# Mutations in an antibody Fv designed against ribosomal protein bL21

The target is bL21, a protein of the large subunit of the bacterial ribosome. Its site combines a largely hydrophobic patch of β-strands with an adjoining loop that offers backbone groups for hydrogen bonding. All structures and binding outcomes here are computed, and none is measured.

Target sequence: MSEKQEYAVIACGGKQYQVESGQKLQVERLAGENGSSLLIKEVLLLKSGDSSSVKVGTPFVDGASVTAKIVKQTRGPRTVTFKKKIKQGYTKKQGHRQNLSEILIESINS

Starting Fv: VH: EVQLVESGGGLVKPGGSLKLSCAASGFDDGIYLMSWVRQTPEKRLELVAHILNTFDYRYYPDTVKGRFTISRDNAKNTLYLQMSSLKSEDTAMYYCTRAELLTKTIDYWGQGTTLTVSS VL: DIVMTQSHKFMSTSVGDRVSITCKASQDISTYLAWYQQRPGQSPKLLIYSASNRHTGVPDRFTGSGSGTDFTFTISSVQAEDLAVYYCQQGRSNLLTFGGGTKLEIK

Modelled complex:
């Protein structure tokens, strides 16, 4: 791994993601149409290409942001949730598909 | 299950050195702020140092900067605190801790190891 | 440095009573505040994070509230095992700081 590689850790949809420019990733559904740009300011950690160390935010790194594009709105794999009610002695089965956004990381701004 | 187990505490004369270890296990693949937090004989809790469990990041309060070094060996799942130029006010119970990166909330504490700095 | 102040070092109460412990920050910390319980001879353990959220496995009688600079930790019905020192801690900065602790004594 190159020490000159630039990356960030962002908070998005209650989860944390390590990202770098050019990366596609799936996150919790975001508002916007396919092709929409968004600016993510909740940057928890930033590694710039010229630094051997990272900056950790308090809670967010001041002046840092990540520019991303919504590639498509999608749905995750179907998951099945089982609920067991001990006093009632039955099993409940539920299906669920998570609404997701595929995003492309265009730039990490500092 | 997350476990943090400290070792290496003891009695040291002023000006001396000591290295603490913390065996860590049970982590998922998340990004955490690992820390040493000490509890003085007066029962005050104080941050000693931070290190991320991944990435190259360390932080020291001014009270220990230049005297203490936090480090990790991920192959051994072990966190270290190298202490030098020890003073009587460094006498404390030293805890290895894990904190969530966003909120910096400590969700796991080890059992602690005691350092006594005395003539 | 963000100074965290717990104005009462000691509080005495009885089983079944409601008790509240306060914590004040020297500057705005939003909701980046945690509460820890340290029973005699034990390490601290997390009770409340983000000012008001109970950590997994923490009984419903423990609650937290507040934002900004003024925070309150409440035990709605004190149990004998709640004999402990309670600490607040801010996570707004990388220099984590703790309140001085409030020792709860049970009659």
């Amino acid at each position: 791994m190159s020490e000159k590689q630039e990356y960030a850790v962002i908070a998005c949809g209650g989860k944390q993601y390590q990202v770098e420019s050019g990366q596609k990733l799936q996150v919790e559904r975001l508002a916007g149409e396919n092709g929409s740009s968004l600016l993510i300011k909740e940057v928890l950690l930033l590694k710039s290409g010229d630094s051997s160390s990272v900056k950790v935010g308090t809670p967010f790194v001041d002046g840092a942001s990540v520019t991303a594009k919504i590639v498509k709105q999608t749905r995750g794999p179907r998951t099945v949730t089982f609920k067991k009610k001990i006093k009632q002695g039955y099993t409940k089965k539920q299906g669920h598909r998570q609404n997701l956004s595929e995003i492309l990381i265009e730039s990490i701004n500092s | 299950e997350v476990q943090l187990v400290e070792s290496g505490g003891g009695l040291v004369k002023p000006g001396g050195s000591l290295k603490l270890s913390c065996a860590a296990s049970g982590f998922d693949d998340g990004i955490y702020l690992m820390s040493w937090v000490r509890q003085t004989p007066e029962k005050r809790l104080e941050l000693v140092a931070h290190i991320l469990n991944t990435f190259d990041y360390r932080y020291y309060p001014d009270t220990v900067k230049g005297r203490f070094t936090i480090s990790r060996d991920n192959a051994k799942n072990t966190l270290y605190l190298q202490m030098s130029s020890l003073k009587s006010e460094d006498t404390a119970m030293y805890y290895c801790t894990r904190a969530e990166l966003l909120t910096k909330t400590i969700d796991y504490w080890g059992q602690g190891t005691t350092l006594t700095v005395s003539s | 440095d963000i100074v965290m102040t717990q104005s009462h070092k000691f509080m005495s109460t009885s089983v079944g009573d409601r008790v509240s412990i306060t914590c004040k920050a020297s500057q705005d910390i939003s909701t980046y505040l945690a509460w820890y319980q340290q029973r005699p001879g034990q390490s601290p353990k997390l009770l409340i994070y983000s000012a008001s959220n109970r950590h997994t496995g923490v009984p419903d009688r423990f609650t937290g509230s507040g934002s900004g600079t003024d925070f309150t930790f409440t035990i709605s019905s004190v149990q004998a095992e709640d004999l402990a020192v309670y600490y607040c801690q801010q996570g707004r900065s990388n220099l984590l700081t703790f309140g001085g602790g409030t020792k709860l004594e049970i009659k």

Numbering is sequential along each chain rather than following an antibody scheme. Binder residues are labelled heavy or light; all others belong to the target.

In the starting model, heavy Ile31, Phe55, Leu101 and Leu102 cover the strands, while heavy Asp56, Tyr57 and Lys104 and light Tyr32 and Arg92 meet the loop. Each mutant is built on and compared with the working design, the best one so far.

## Mutant 1

The heavy chain receives methionine in place of Gly30 and leucine in place of Ala99, and the light chain serine in place of Gly91. None of the original residues contacts the target consistently.

Predicted engagement of the target intensifies, and this becomes the working design. Heavy Met30, in CDR-H1, rests against target Gln16, while the other two new residues make no stable contact. Heavy Leu52 gains Leu45, and heavy Phe55 loses Val9. Methionine plausibly adds packing surface that glycine lacks, although its partners could contribute by shaping the binder's loops.

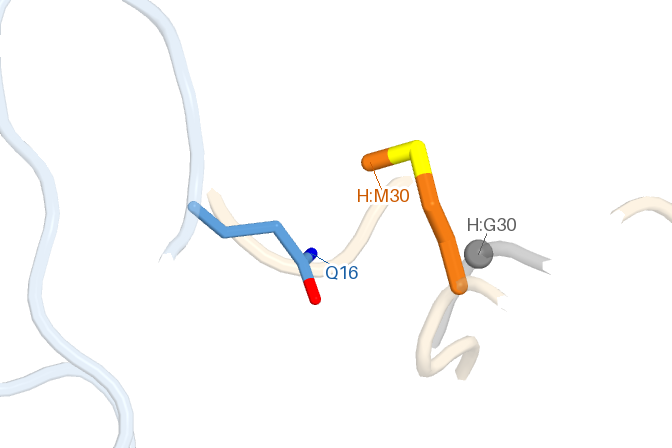
Methionine in place of heavy Gly30 beside Gln16, with the old residue gray, the new one orange and the target blue. The close-ups each come from a single predicted structure, whose polar contacts are dashed; the description keeps to bonds found in a majority of the models.

## Mutant 2

Isoleucine in place of heavy Asp56 accompanies phenylalanine in place of heavy Leu101. The CDR-H2 aspartate touches target Ser53 and pairs backbone to backbone with Val54; the CDR-H3 leucine contacts Leu44.

The predicted interface is far worse than that of the working design. No reliable complex emerges, so new contacts cannot be assigned. A β-branched residue might disturb the backbone pairing, or the ring might fit poorly beside Leu44.

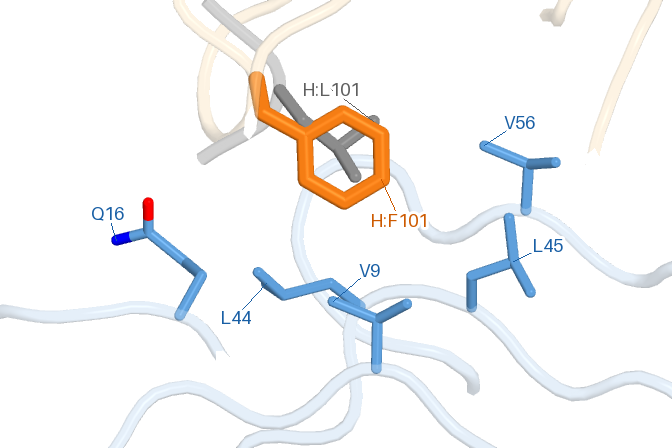
Phenylalanine in place of heavy Leu101, with target Val9, Gln16, Leu44, Leu45 and Val56.

## Mutant 3

This mutant has threonine in place of heavy Tyr57, which lies against target Val54 and Val56, and valine in place of light Ser93, which grazes Thr58.

In essence, the pair pushes predicted binding sharply downward. The binder's position becomes uncertain. Threonine may be too short to cover both target valines, but its effect cannot be separated from the light-chain change.

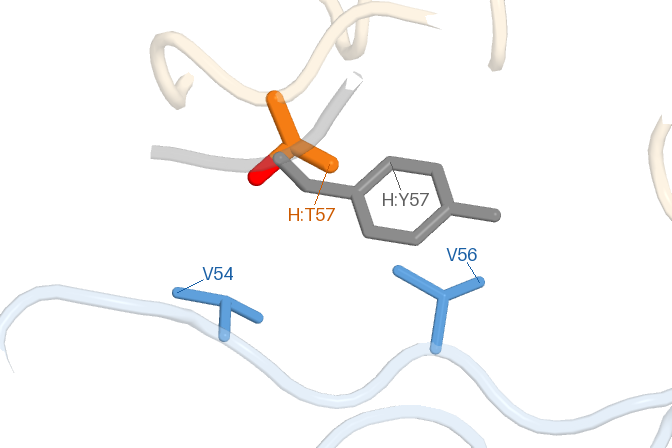
Threonine in place of heavy Tyr57, with target Val54 and Val56.

## Mutant 4

The mutations are asparagine in place of heavy Ile31, glutamine in place of heavy Asp56 and serine in place of light Arg92. The original residues form hydrogen bonds with target Gln16, Val54 and Thr58, respectively, each involving backbone atoms.

The computed verdict is far worse, with no dependable binding geometry. Polar asparagine may suit the hydrophobic surroundings of Val9 poorly, though any of the three could be responsible.

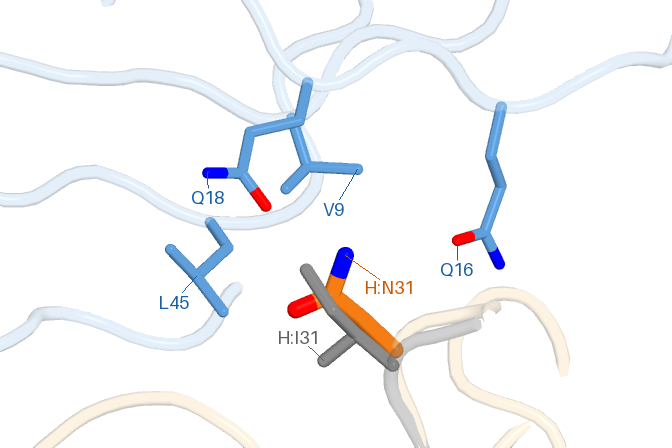
Asparagine in place of heavy Ile31, with target Val9, Gln16, Gln18 and Leu45.

## Mutant 5

Glutamine in place of heavy Ile31 is paired with isoleucine in place of heavy Lys104. Heavy Ile31 bonds through its backbone to target Gln16, and the lysine bonds to the backbone of Gly57.

These changes leave the binder's predicted hold much looser than the working design's. Its placement is unresolved. An isoleucine side chain cannot reproduce the lysine's hydrogen bond, and glutamine brings polarity toward the hydrophobic strands; either may matter.

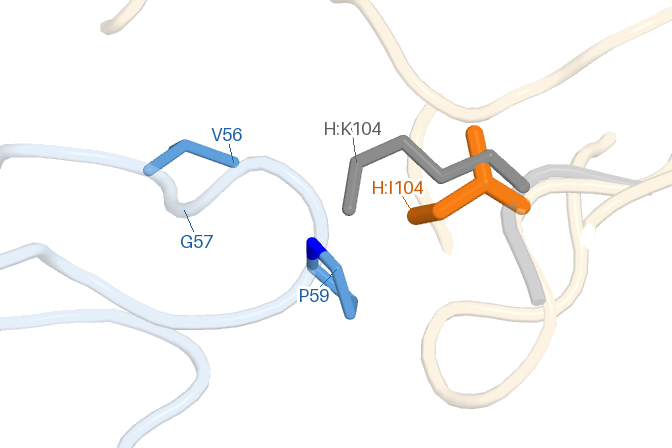
Isoleucine in place of heavy Lys104, with target Val56, Gly57 and Pro59.

## Mutant 6

Here the binder carries leucine in place of heavy Ile31, arginine in place of heavy Leu102 and aspartate in place of light Tyr32. Heavy Ile31 bonds to target Gln16, heavy Leu102 contacts Leu44 and Phe60, and the tyrosine leans on Pro59.

This form is predicted to grip the target far less tightly, and it cannot be placed with confidence. Two charges at formerly hydrophobic contacts are a plausible cause, since burying an unpaired charge is costly.

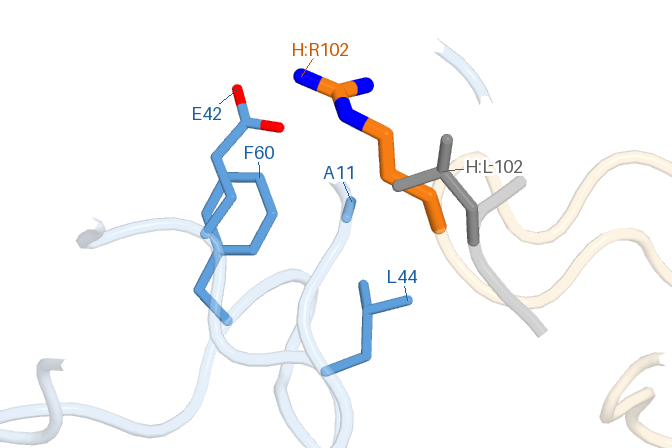
Arginine in place of heavy Leu102, with target Ala11, Glu42, Leu44 and Phe60.

## Mutant 7

Leucine in place of heavy Ile31 now accompanies valine in place of light Ser93. The isoleucine's backbone bonds to target Gln16, and the serine only brushes Thr58.

Modelled engagement wanes markedly. Heavy Leu31 keeps the hydrogen bond and contacts Val9 and Leu45, while heavy Leu52 loses Leu45; light Val93 remains marginal. The two binder leucines may compete for space, but the contacts do not explain so large a decline.

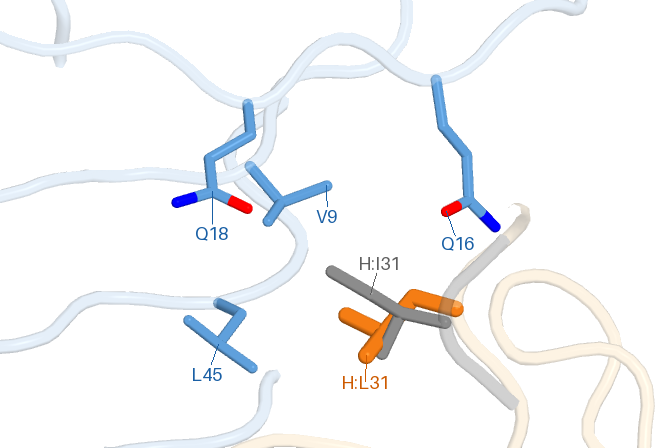
Leucine in place of heavy Ile31, with target Val9, Gln16, Gln18 and Leu45.

## Mutant 8

This mutant introduces phenylalanine in place of heavy Lys104, which bonds to the backbone of target Gly57, and histidine in place of light Tyr32, which rests on Pro59.

The interface is predicted to be better than that of the working design, and both mutations are carried forward. Heavy Phe104 lies against Gly57 and Thr58, whereas light His32 only skims Thr58 and Pro59. Heavy Phe55 regains Val9 but loses Val54, and the backbone of light Arg92 bonds to Thr58. Packing recedes between heavy Leu101 and Leu44, and between light Asn94 and Thr58.

Glycine leaves the target backbone accessible to a flat ring, which may more than repay the lost hydrogen bond. The histidine's share is unknown.

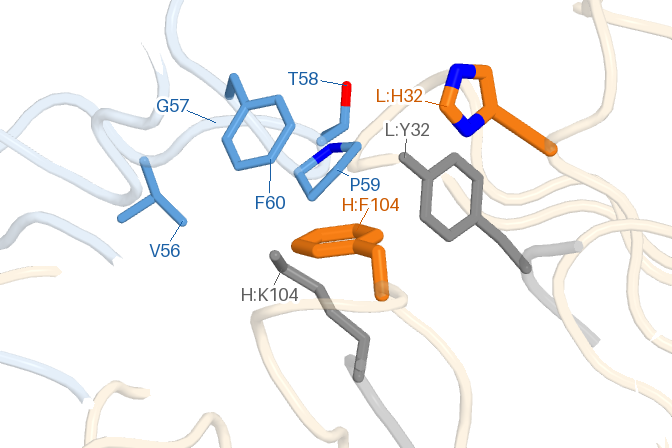
Phenylalanine in place of heavy Lys104 and histidine in place of light Tyr32, with target Val56 through Phe60.

## Mutant 9

Phenylalanine in place of heavy Tyr57 comes with tyrosine in place of heavy Leu101. The original tyrosine covers target Val54 and Val56, and the leucine sits loosely among Gln16, Leu44, Leu45, Val56 and Pro59.

Together they drive predicted binding steeply downward, leaving no trustworthy arrangement. As in mutant 2, a ring at heavy position 101 may be too bulky, although loss of the heavy Tyr57 hydroxyl could also count.

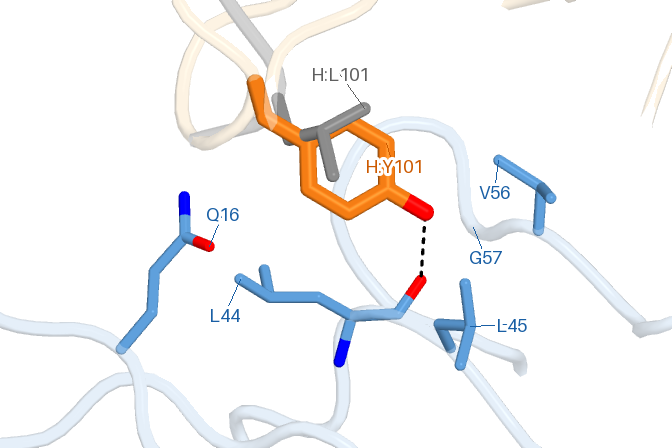
Tyrosine in place of heavy Leu101, with target Gln16, Leu44, Leu45, Val56 and Gly57.

## Mutant 10

CDR-H2 receives glutamate in place of heavy Asp56 and glutamine in place of heavy Tyr57. The aspartate lightly touches target Ser52, Ser53 and Val54, while the tyrosine spans Val54 and Val56.

The prediction for this pair is far worse. Heavy Glu56 has no persistent contact, heavy Gln57 bonds to the Val54 backbone, and heavy Phe55 loses Val9 and Gln18. The new hydrogen bond appears to be poor compensation for the lost aromatic packing.

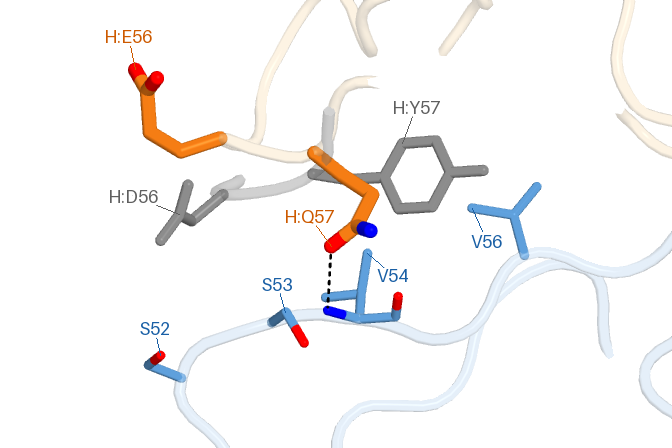
Glutamate in place of heavy Asp56 and glutamine in place of heavy Tyr57, with target Ser52, Ser53, Val54 and Val56.

## Mutant 11

The changes are proline in place of heavy Asp29, tyrosine in place of light His32 and leucine in place of light Asn94. The aspartate has no stable target contact; both light residues graze Thr58, and the histidine also Pro59.

The combination leaves the expected hold much looser, with the binder's orientation undetermined. Tyrosine is accommodated at light position 32 in earlier designs, so a proline-constrained CDR-H1 or the new leucine may be the likelier cause.

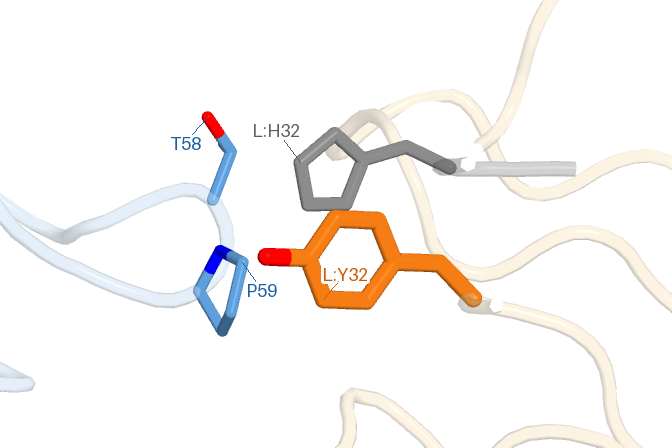
Tyrosine in place of light His32, with target Thr58 and Pro59.

## Mutant 12

Methionine in place of heavy Phe55 is combined with serine in place of light Arg92. The ring contacts target Tyr7, Val9, Gln18 and Leu45, and the arginine's backbone bonds to Thr58.

This form is expected to grip less tightly. Light Ser92 preserves the bond, but heavy Met55 finds no lasting contact. Heavy Asp56 gains a salt bridge with Lys47 and packing against Val54, heavy Leu101 regains Leu44, and heavy Leu52 loses Val56. The gains apparently cannot replace a ring seated across the strands.

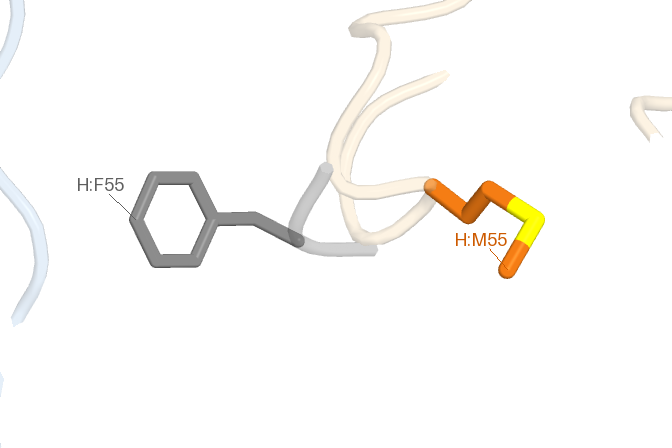
Methionine in place of heavy Phe55.

## Mutant 13

This mutant has threonine in place of heavy Leu102, which contacts target Phe60, and lysine in place of light Arg92, whose backbone bonds to Thr58.

Computed engagement intensifies, and the mutant becomes the working design. Heavy Thr102 sits against Leu44 rather than Phe60, and light Lys92 retains the backbone bond. Heavy Phe55 recovers Val54, and heavy Leu101 recovers Leu44. The smaller threonine may let neighboring residues settle closer, but neither mutation is tested alone.

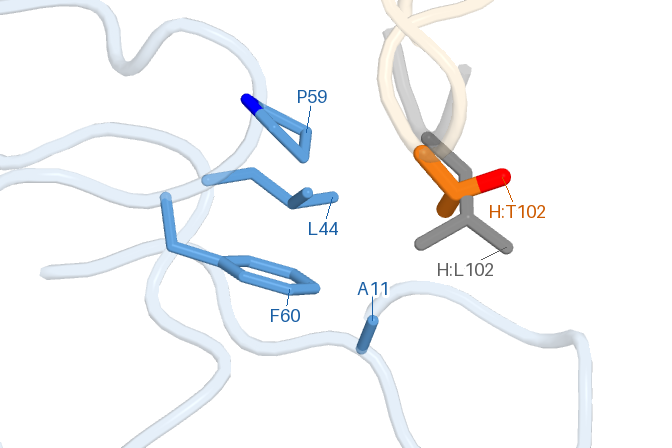
Threonine in place of heavy Leu102, with target Ala11, Leu44, Pro59 and Phe60.

## Mutant 14

CDR-H3 receives methionine in place of heavy Leu101, which touches target Leu44, and tryptophan in place of heavy Phe104, which covers Gly57, Thr58 and Pro59.

The modelled interface is much poorer than the working design's. Heavy Trp104 keeps the loop contacts and adds a hydrogen bond to the Gly57 backbone, and light His32 settles on Pro59. However, heavy Met101 makes only glancing contacts, heavy Leu52 loses Leu45 and Val56, and heavy Phe55 loses Gln18. The local gain seems to come at the expense of packing on the strands.

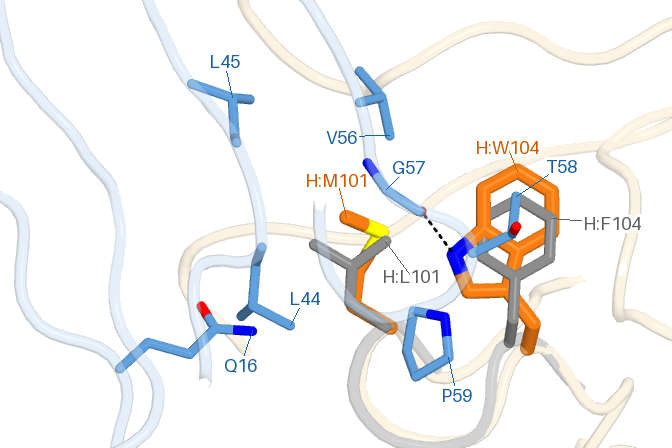
Methionine in place of heavy Leu101 and tryptophan in place of heavy Phe104, with target Gln16, Leu44, Leu45 and Val56 through Pro59.

## Mutant 15

Threonine in place of heavy Phe55 accompanies valine in place of heavy Thr102. The ring reaches target Tyr7, Val9, Gln18, Leu45 and Val54, and the original threonine meets Leu44.

Overall, the pair sends predicted binding far downward, and no convincing complex forms in the model. Because valine resembles threonine in shape, removal of the ring is the more plausible cause, consistent with mutant 12.

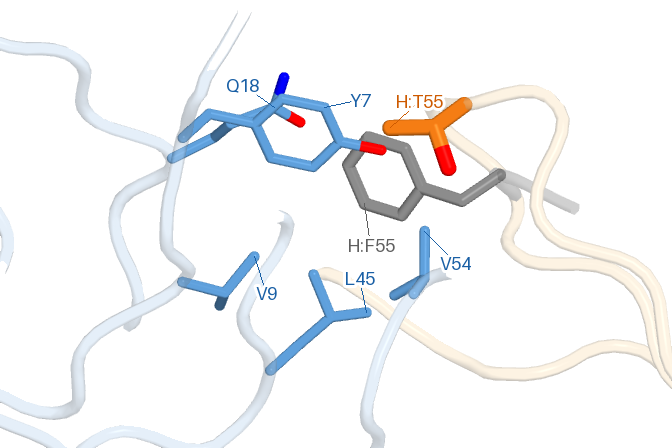
Threonine in place of heavy Phe55, with target Tyr7, Val9, Gln18, Leu45 and Val54.

## Mutant 16

The heavy chain takes valine in place of Ile31, valine in place of Leu52 and phenylalanine in place of Leu101. Heavy Ile31 contacts target Val9 and Gln16, heavy Leu52 bridges Leu45 and Val56, and heavy Leu101 touches Leu44.

The computed call is far worse, and the new contacts cannot be read reliably. The shorter valines may leave gaps, while the ring may crowd its surroundings.

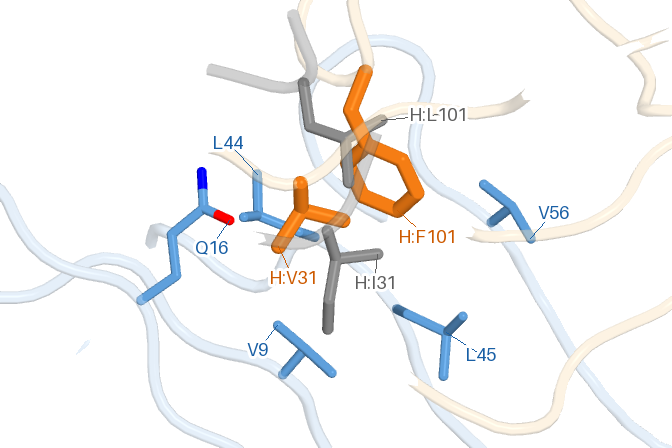
Valine in place of heavy Ile31 and phenylalanine in place of heavy Leu101, with target Val9, Gln16, Leu44, Leu45 and Val56.

## Mutant 17

Glycine in place of heavy Leu33 is paired with phenylalanine in place of light Ser91. The leucine has no regular target contact, and the serine just reaches Thr58.

These mutations leave the predicted hold far looser, without a well-defined complex. Lost target contacts do not explain this; a cavity or added bulk within the Fv might distort its binding loops.

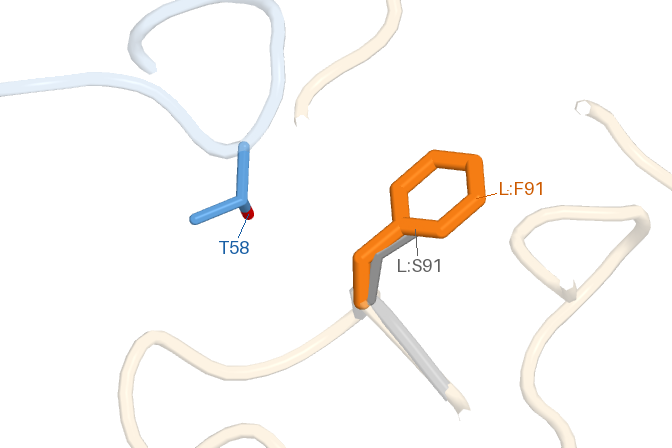
Phenylalanine in place of light Ser91, with target Thr58.

## The resulting design

Mutant 13 is the best overall and is predicted to bind far better than the starting Fv, with a confidently modelled interface. It accumulates heavy Met30, Leu99, Thr102 and Phe104 and light His32, Ser91 and Lys92.

Final Fv: VH: EVQLVESGGGLVKPGGSLKLSCAASGFDDMIYLMSWVRQTPEKRLELVAHILNTFDYRYYPDTVKGRFTISRDNAKNTLYLQMSSLKSEDTAMYYCTRLELTTFTIDYWGQGTTLTVSS VL: DIVMTQSHKFMSTSVGDRVSITCKASQDISTHLAWYQQRPGQSPKLLIYSASNRHTGVPDRFTGSGSGTDFTFTISSVQAEDLAVYYCQQSKSNLLTFGGGTKLEIK

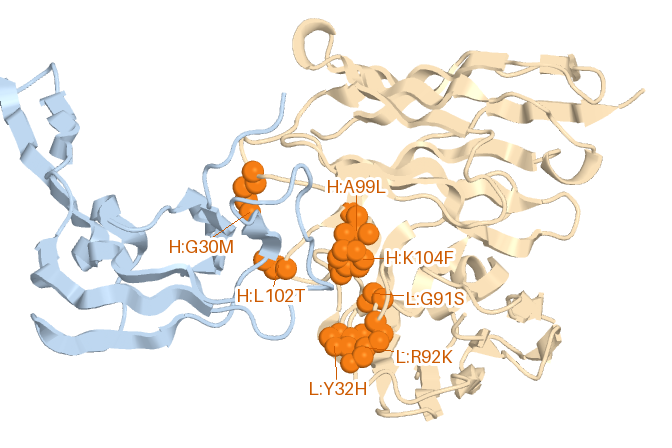
The final complex, with the target pale blue, the binder pale orange and side chains that differ from the start as orange spheres.

## What the predictions favor

Because mutations always occur in groups, preferences at single positions remain inferences. On the strands, the predictions favor closely fitted hydrophobic side chains: the heavy Phe55 ring across Tyr7, Val9, Gln18 and Leu45, supported by aliphatic heavy Ile31, Leu52 and Leu101. Heavy Met30 extends this surface to Gln16, and compact heavy Thr102 suits Leu44.

Along the target loop, they favor aromatic rings, with heavy Tyr57 over Val54 and Val56 and heavy Phe104 over Gly57 through Pro59. Light position 92 bonds to Thr58 through its backbone, with lysine in the best design.

They disfavor combinations that remove the rings at heavy 55 or 57, replace heavy Ile31 or Asp56, put an aromatic residue or methionine at heavy 101, or bring charge into hydrophobic contacts. An added hydrogen bond or salt bridge does not improve predicted binding here when heavy Phe55 loses packing on the strands.